Side-chain substitutions in a nanobody against ArdB

The target was the bacterial protein ArdB: MANIVTAKIYGPAQKMRFLPYAFAEFYLQAENYVCSFMKKYAVGYDGGCWEYITYENGACAFIAPDGYQLTLPNYFDEPVSAKEAGIIVALYAYSHFCYVAFERGWQRVNETMAERYHTLRDFTETLPPESQSRIFRAID

The starting nanobody, numbered sequentially along its chain, was: QLQLVESGGGLVQAGGSLRLSCTASGSTDGMGWFRQGPGKEREFVAYIMWILDTTYYADSVKGRFTISRDNAKNTLYLQMNSLKSEDTAVYYCAAIVKGRVGDYVWGKGTRVTVSS

Modelled complex:
Amino acid sequence: MANIVTAKIYGPAQKMRFLPYAFAEFYLQAENYVCSFMKKYAVGYDGGCWEYITYENGACAFIAPDGYQLTLPNYFDEPVSAKEAGIIVALYAYSHFCYVAFERGWQRVNETMAERYHTLRDFTETLPPESQSRIFRAID
Amino acid sequence: QLQLVESGGGLVQAGGSLRLSCTASGSTDGMGWFRQGPGKEREFVAYIMWILDTTYYADSVKGRFTISRDNAKNTLYLQMNSLKSEDTAVYYCAAIVKGRVGDYVWGKGTRVTVSS
Repeated sequence: MANIVTAKIYGPAQKMRFLPYAFAEFYLQAENYVCSFMKKYAVGYDGGCWEYITYENGACAFIAPDGYQLTLPNYFDEPVSAKEAGIIVALYAYSHFCYVAFERGWQRVNETMAERYHTLRDFTETLPPESQSRIFRAID
Repeated sequence: QLQLVESGGGLVQAGGSLRLSCTASGSTDGMGWFRQGPGKEREFVAYIMWILDTTYYADSVKGRFTISRDNAKNTLYLQMNSLKSEDTAVYYCAAIVKGRVGDYVWGKGTRVTVSS
């Protein structure tokens, strides 16, 4: 059996280790983005304890405090698990900050955000079919 | 293939206004405007992401330009007010390809000339 990188979960106390690694210079803005996203689109969201995760392929994402009904502008309107919510908001955040880095001419950060996005998208393709389908429909 | 068609360019007097349009042939994650003046590099003007209705403007156009979208028509607008000679450029619409972050589709551009 080849060596397999296992998923690692980081608690709230490790936020300042995880966020700069995942989001580079956007690490503070990433936290604000996640909060804004959940307040607007997750029904009944009232905060909570977030976790951070690196998946087997190196993908970086969140684990939300709970599962939620997400209601998005692309007409997605379904319940998602805590892990699914965390992946969805991370994909949106990486896309957002990739574009911000692009407009600012921050080539290194732009490339990192694109890499984070696609690595997490690749990981999503390894999930059970229903989870994979929900995530891809949410970000469509 | 996603295609973008710009319109609304033309000649306008300094201090005047102009409205650019960009129609997309399909869905996008966000759209924006860039411009290229004579002998200059292409530069960012304004951008809108559909999620969180997030907008960004270059400092040189803040307060004068407004970006907006008509969702029903898949059309992006750039309202340009208080135009200056330095706004003279070819304006390009750009869109983010869904599922390929870091890739952009560009329109052919529309020329804006601001006379003194």

All structures and effects on binding described here were computed, and none has been tested by experiment.

With W50R+Y56T+Y104I, the binder was predicted to bind the target about as before. Its position 56 lost a hydrogen bond to ArdB's His96 and packing against His96 and Val100, while its new Arg50 reached target Pro73. Binder Ile104 still lay against target Tyr99 and Phe102. Gains may have offset losses, and the starting design remained the current lead.

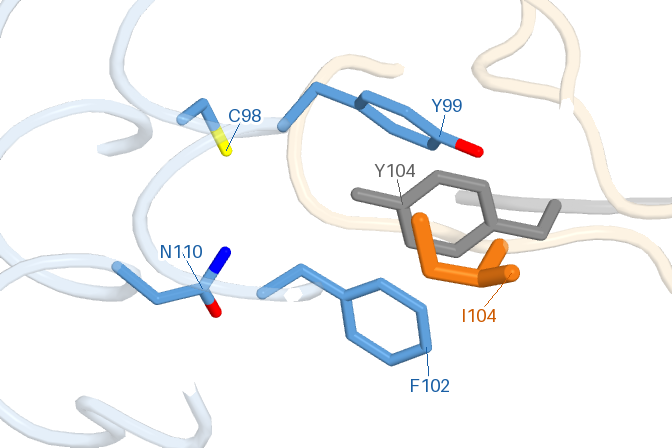
Y104I is shown near Cys98, Tyr99, Phe102 and Asn110, with the old side chain gray, the new one orange and target residues blue. Dashes in these pictures mark polar contacts in a single prediction; only those that persist from model to model count as bonds in the text.

The bottom line on D29N+D53N+I96L was poorer predicted binding. Neutralizing binder Asp53 removed its salt bridge to target Lys40, and the neighboring Leu52 also left that lysine. Binder Leu96 kept the packing on target Tyr99. The losses around Lys40 may have mattered, but no substitution was tested alone.

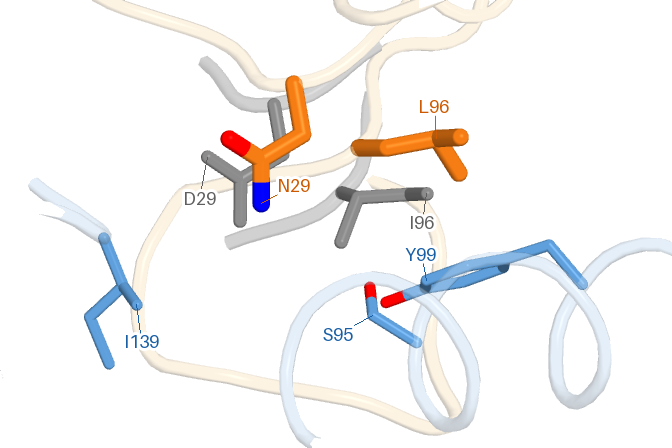
I96L and D29N are shown with target Ser95, Tyr99 and Ile139.

Predicted affinity after L52I+Y56N+G99R was greatly reduced. The mutant could not be placed reliably on ArdB, so its contacts were unknown. In the current lead, Leu52 rested on target Tyr33, Ser36, Lys40 and Tyr41, Tyr56 hydrogen-bonded to target His96, and Gly99 grazed target Arg121, where another arginine might have been repelled.

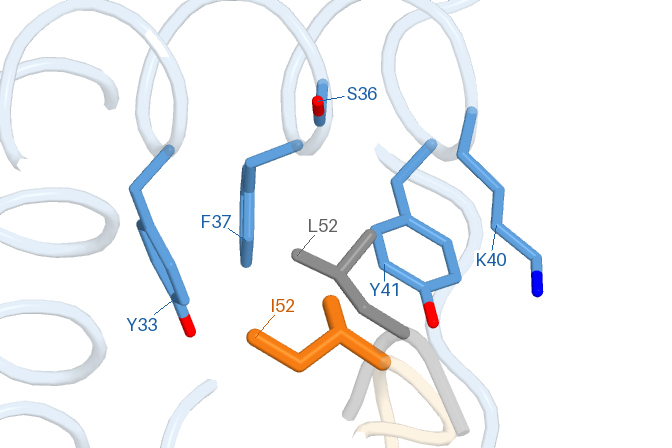
L52I is overlaid on the earlier pose beside target Tyr33, Ser36, Phe37, Lys40 and Tyr41.

Carrying G32N+L52R+G102Q, the binder was expected to bind far less readily, and no dependable complex emerged. Arginine brought a charge to the largely aromatic site of binder Leu52. The two glycines had lightly touched target Tyr99 and Cys98, perhaps leaving little room for side chains.

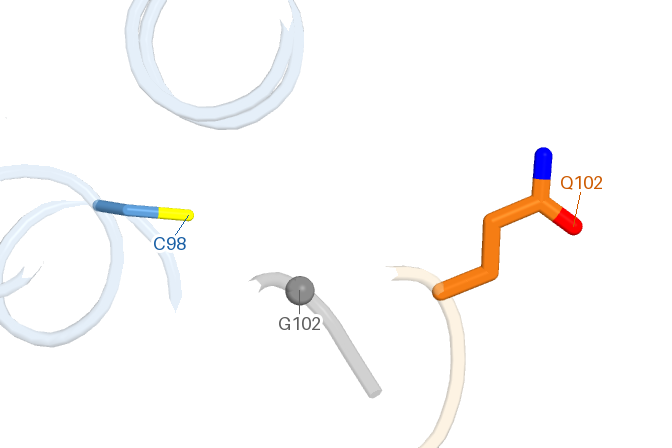
G102Q is overlaid on the earlier pose beside target Cys98.

For Y56F+K98R+Y104L, the prediction was much poorer binding, with no trustworthy placement. Phenylalanine lacked the hydroxyl that binder Tyr56 offered target His96. Binder Lys98 had hydrogen-bonded to the backbone of target Asp140, and binder Tyr104 had covered target Tyr99 and Phe102. Modest changes at three contact points may have added up.

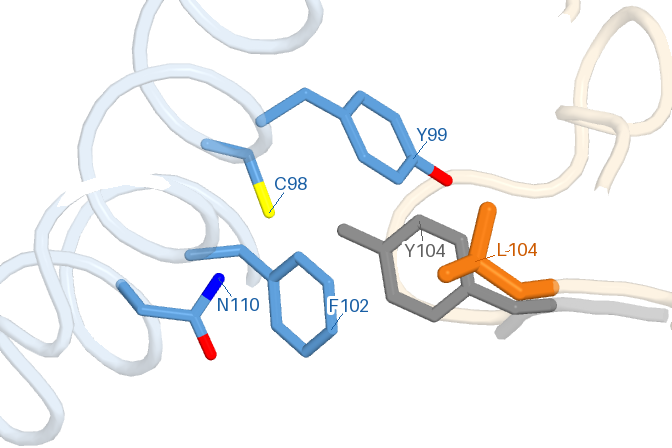
Y104L is shown with target Cys98, Tyr99, Phe102 and Asn110.

Modeled affinity after L52G fell sharply, and the binder's position became uncertain. This single substitution deleted the side chain lying along the target's Tyr33 to Tyr41 stretch. The leucine therefore appeared to be a hydrophobic anchor, although glycine could also have loosened the loop.

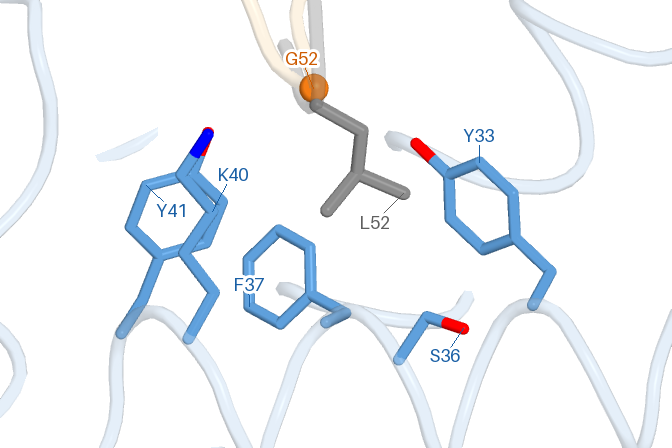
L52G is overlaid on the earlier pose beside target Tyr33, Ser36, Phe37, Lys40 and Tyr41.

With T54I+A94L+I96M, the binder was predicted to bind more readily. Its Leu94 reached target Tyr99 and Phe102, where alanine had made no lasting contact. Its Ile54 added target Tyr33 to an existing His96 contact, and its Met96 added target Ser95 while keeping Tyr99. Larger nonpolar side chains plausibly buried the aromatic surface better, though their separate contributions were unresolved. This mutant became the current lead.

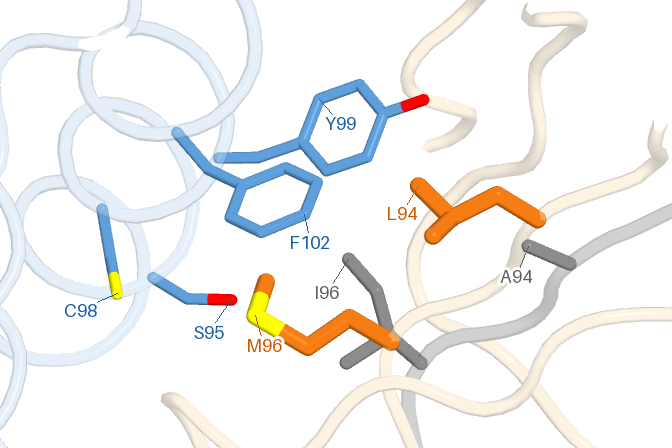
I96M and A94L are shown with target Ser95, Cys98, Tyr99 and Phe102.

The verdict on I51W+I54H+R100Y was much poorer predicted binding, without a credible bound arrangement. Binder Ile51 had nestled among target Phe37, Tyr41, Pro73 and Tyr92, a space possibly too tight for tryptophan. The binder's more polar His54, or its new tyrosine near target His118, could also have contributed.

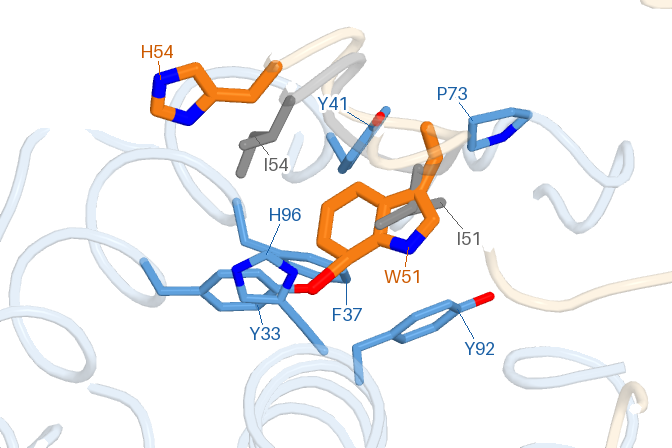
I51W and I54H are shown with target Tyr33, Phe37, Tyr41, Pro73, Tyr92 and His96.

Computed affinity after G30I was reduced. The isoleucine packed against target Tyr99, which glycine had not, but binder Asp29 lost a hydrogen bond to target Ser95 and binder Ile51 left target Phe37. Other contacts formed as well, so the contacts alone did not explain the decline. The current lead was kept.

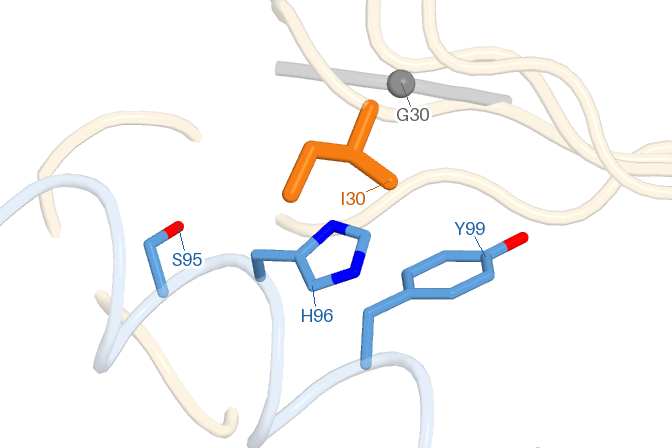
G30I is shown with target Ser95, His96 and Tyr99.

Given G30I+D53G+V97P, the binder was expected to bind more readily, and this mutant became the current lead. Its Ile30 again met target Tyr99. Neither Gly53 nor Pro97 held a steady contact with ArdB, and the salt bridge to target Lys40 was gone. However, binder Ile51 gained target Asn74 and Asp140, and binder Leu52 gained target Tyr92. Since G30I alone had hurt, the glycine, the proline or both probably helped, perhaps by reshaping their loops.

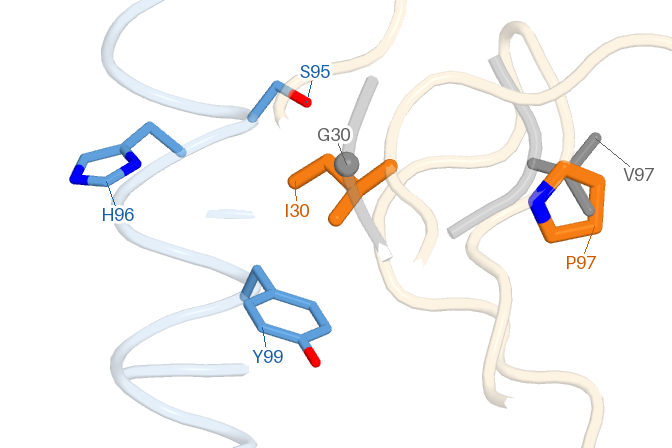
G30I and V97P are shown with target Ser95, His96 and Tyr99.

The bottom line on I30M+G99Y+V101Y was far poorer modeled binding, with no reliable complex. Binder Val101 had fitted against target Ser95, Cys98 and Tyr117, its backbone hydrogen-bonded to His118, with binder Gly99 close by. Two tyrosines may have overcrowded this site, while methionine could have altered the packing on target Tyr99.

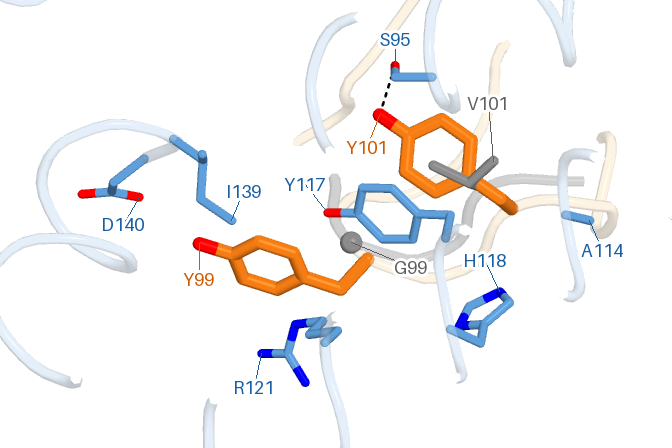
V101Y and G99Y are shown with target residues including Ser95, Tyr117, His118 and Arg121.

Predicted affinity after Y47E was reduced. Binder Tyr47 had leaned on target His96 and Tyr99. Glutamate kept the Tyr99 contact but lost His96 and came close to target Glu103, suggesting a penalty from both lost ring packing and neighboring negative charges.

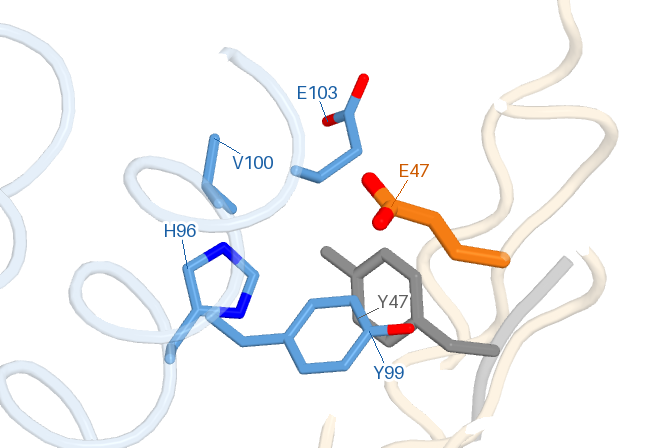
Y47E is shown with target His96, Tyr99, Val100 and Glu103.

With I54Y+G99T+V101W, the binder was predicted to bind far less readily and found no convincing placement. Its Ile54 had by then only brushed target Lys40 and Tyr41. Binder positions 99 and 101 had again been enlarged together, consistent with limited room near target Tyr117 and His118, although neither substitution was isolated.

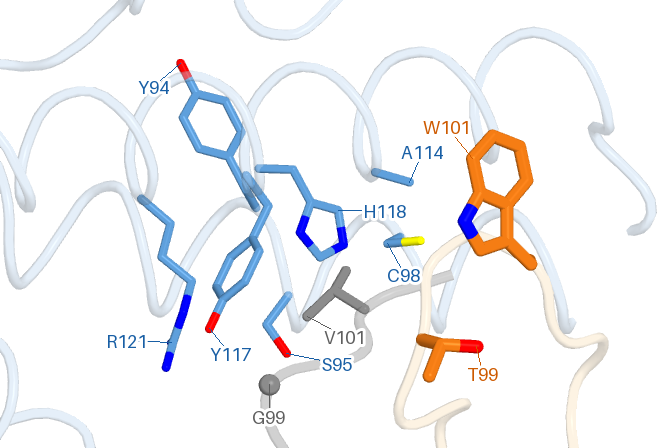
V101W and G99T are overlaid on the earlier pose near target Ser95, Cys98, Tyr117 and His118.

For T28I, the prediction was improved binding, and the mutant became the current lead. Neither threonine nor isoleucine touched ArdB steadily. The only new contact lay elsewhere, between binder Leu52 and target Pro73, so the effect was presumably indirect and its cause stayed unclear.

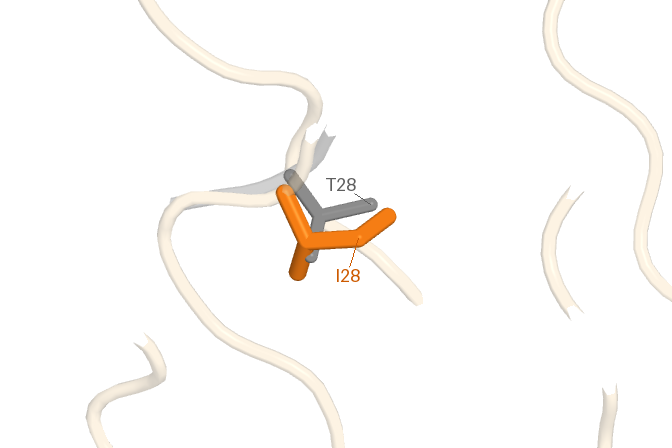
T28I is shown with no target residue near enough to draw.

Expected affinity after D29G+Y56R+R100G was reduced. Binder Arg56 formed a salt bridge with target Glu103, but gave up the tyrosine's packing on target His96 and approached the like charge of target Arg104. That trade may have been unfavorable. The glycines replaced residues with only marginal contacts, yet might have made the loops too mobile.

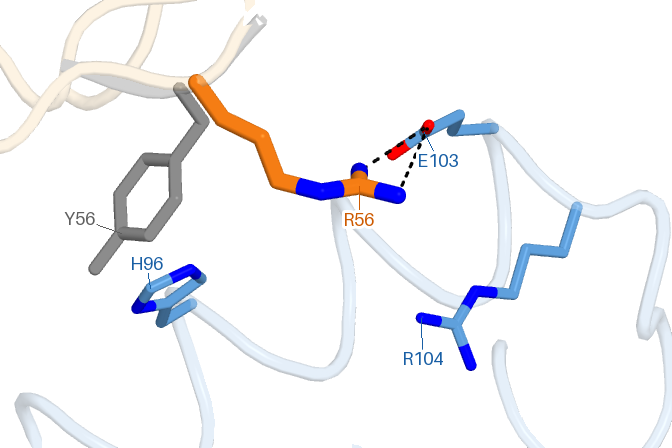
Y56R is shown with target His96, Glu103 and Arg104.

Carrying L52I, the binder was predicted to bind less readily. Isoleucine retained target Tyr41, Pro73 and Tyr92 and made a backbone hydrogen bond to Tyr41, but lost leucine's contact with Phe37. Branching closer to the backbone apparently suited this aromatic site less well.

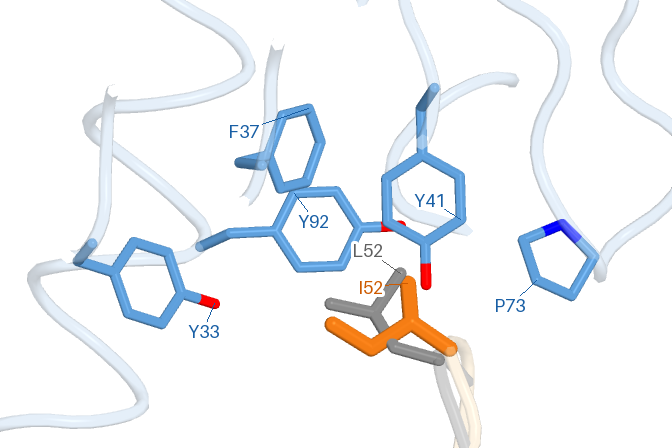
L52I is shown with target Tyr33, Phe37, Tyr41, Pro73 and Tyr92.

The best design overall carried T28I+G30I+D53G+T54I+A94L+I96M+V97P. It had a confidently modeled interface and was predicted to bind far better than the starting nanobody: QLQLVESGGGLVQAGGSLRLSCTASGSIDIMGWFRQGPGKEREFVAYIMWILGITYYADSVKGRFTISRDNAKNTLYLQMNSLKSEDTAVYYCLAMPKGRVGDYVWGKGTRVTVSS

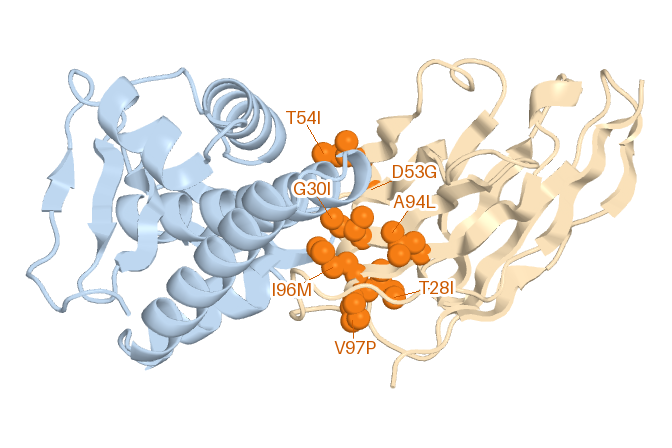
The final complex is shown with ArdB pale blue, the binder pale orange and side chains that differ from the start as orange spheres.

The predictions favored nonpolar and aromatic cover for the ArdB helix bearing Ser95, His96, Tyr99 and Phe102. The binder supplied it through Ile30, Met49, Leu94 and Met96, together with the rings of Phe34, Tyr47, Tyr56, Tyr104 and Trp106. At a second patch, formed by target Phe37, Tyr41, Pro73, Asn74 and Tyr92, they favored the binder's aliphatic Ile51 and Leu52, with single substitutions showing leucine preferred over both glycine and isoleucine at 52. Near target Tyr117 and His118, the best design kept a compact Val101 and Gly99, while its Lys98 paired with target Asp140.

The predictions disfavored an acidic residue at binder position 47 and, less certainly because the substitutions came in groups, bulky rings at 51 or 101 and larger residues at 99. No mutant replacing binder Tyr56 improved on the current lead. A salt bridge to target Lys40 was dispensable in the company of suitable loop changes, and the models generally favored closely fitted hydrophobic packing over added charge.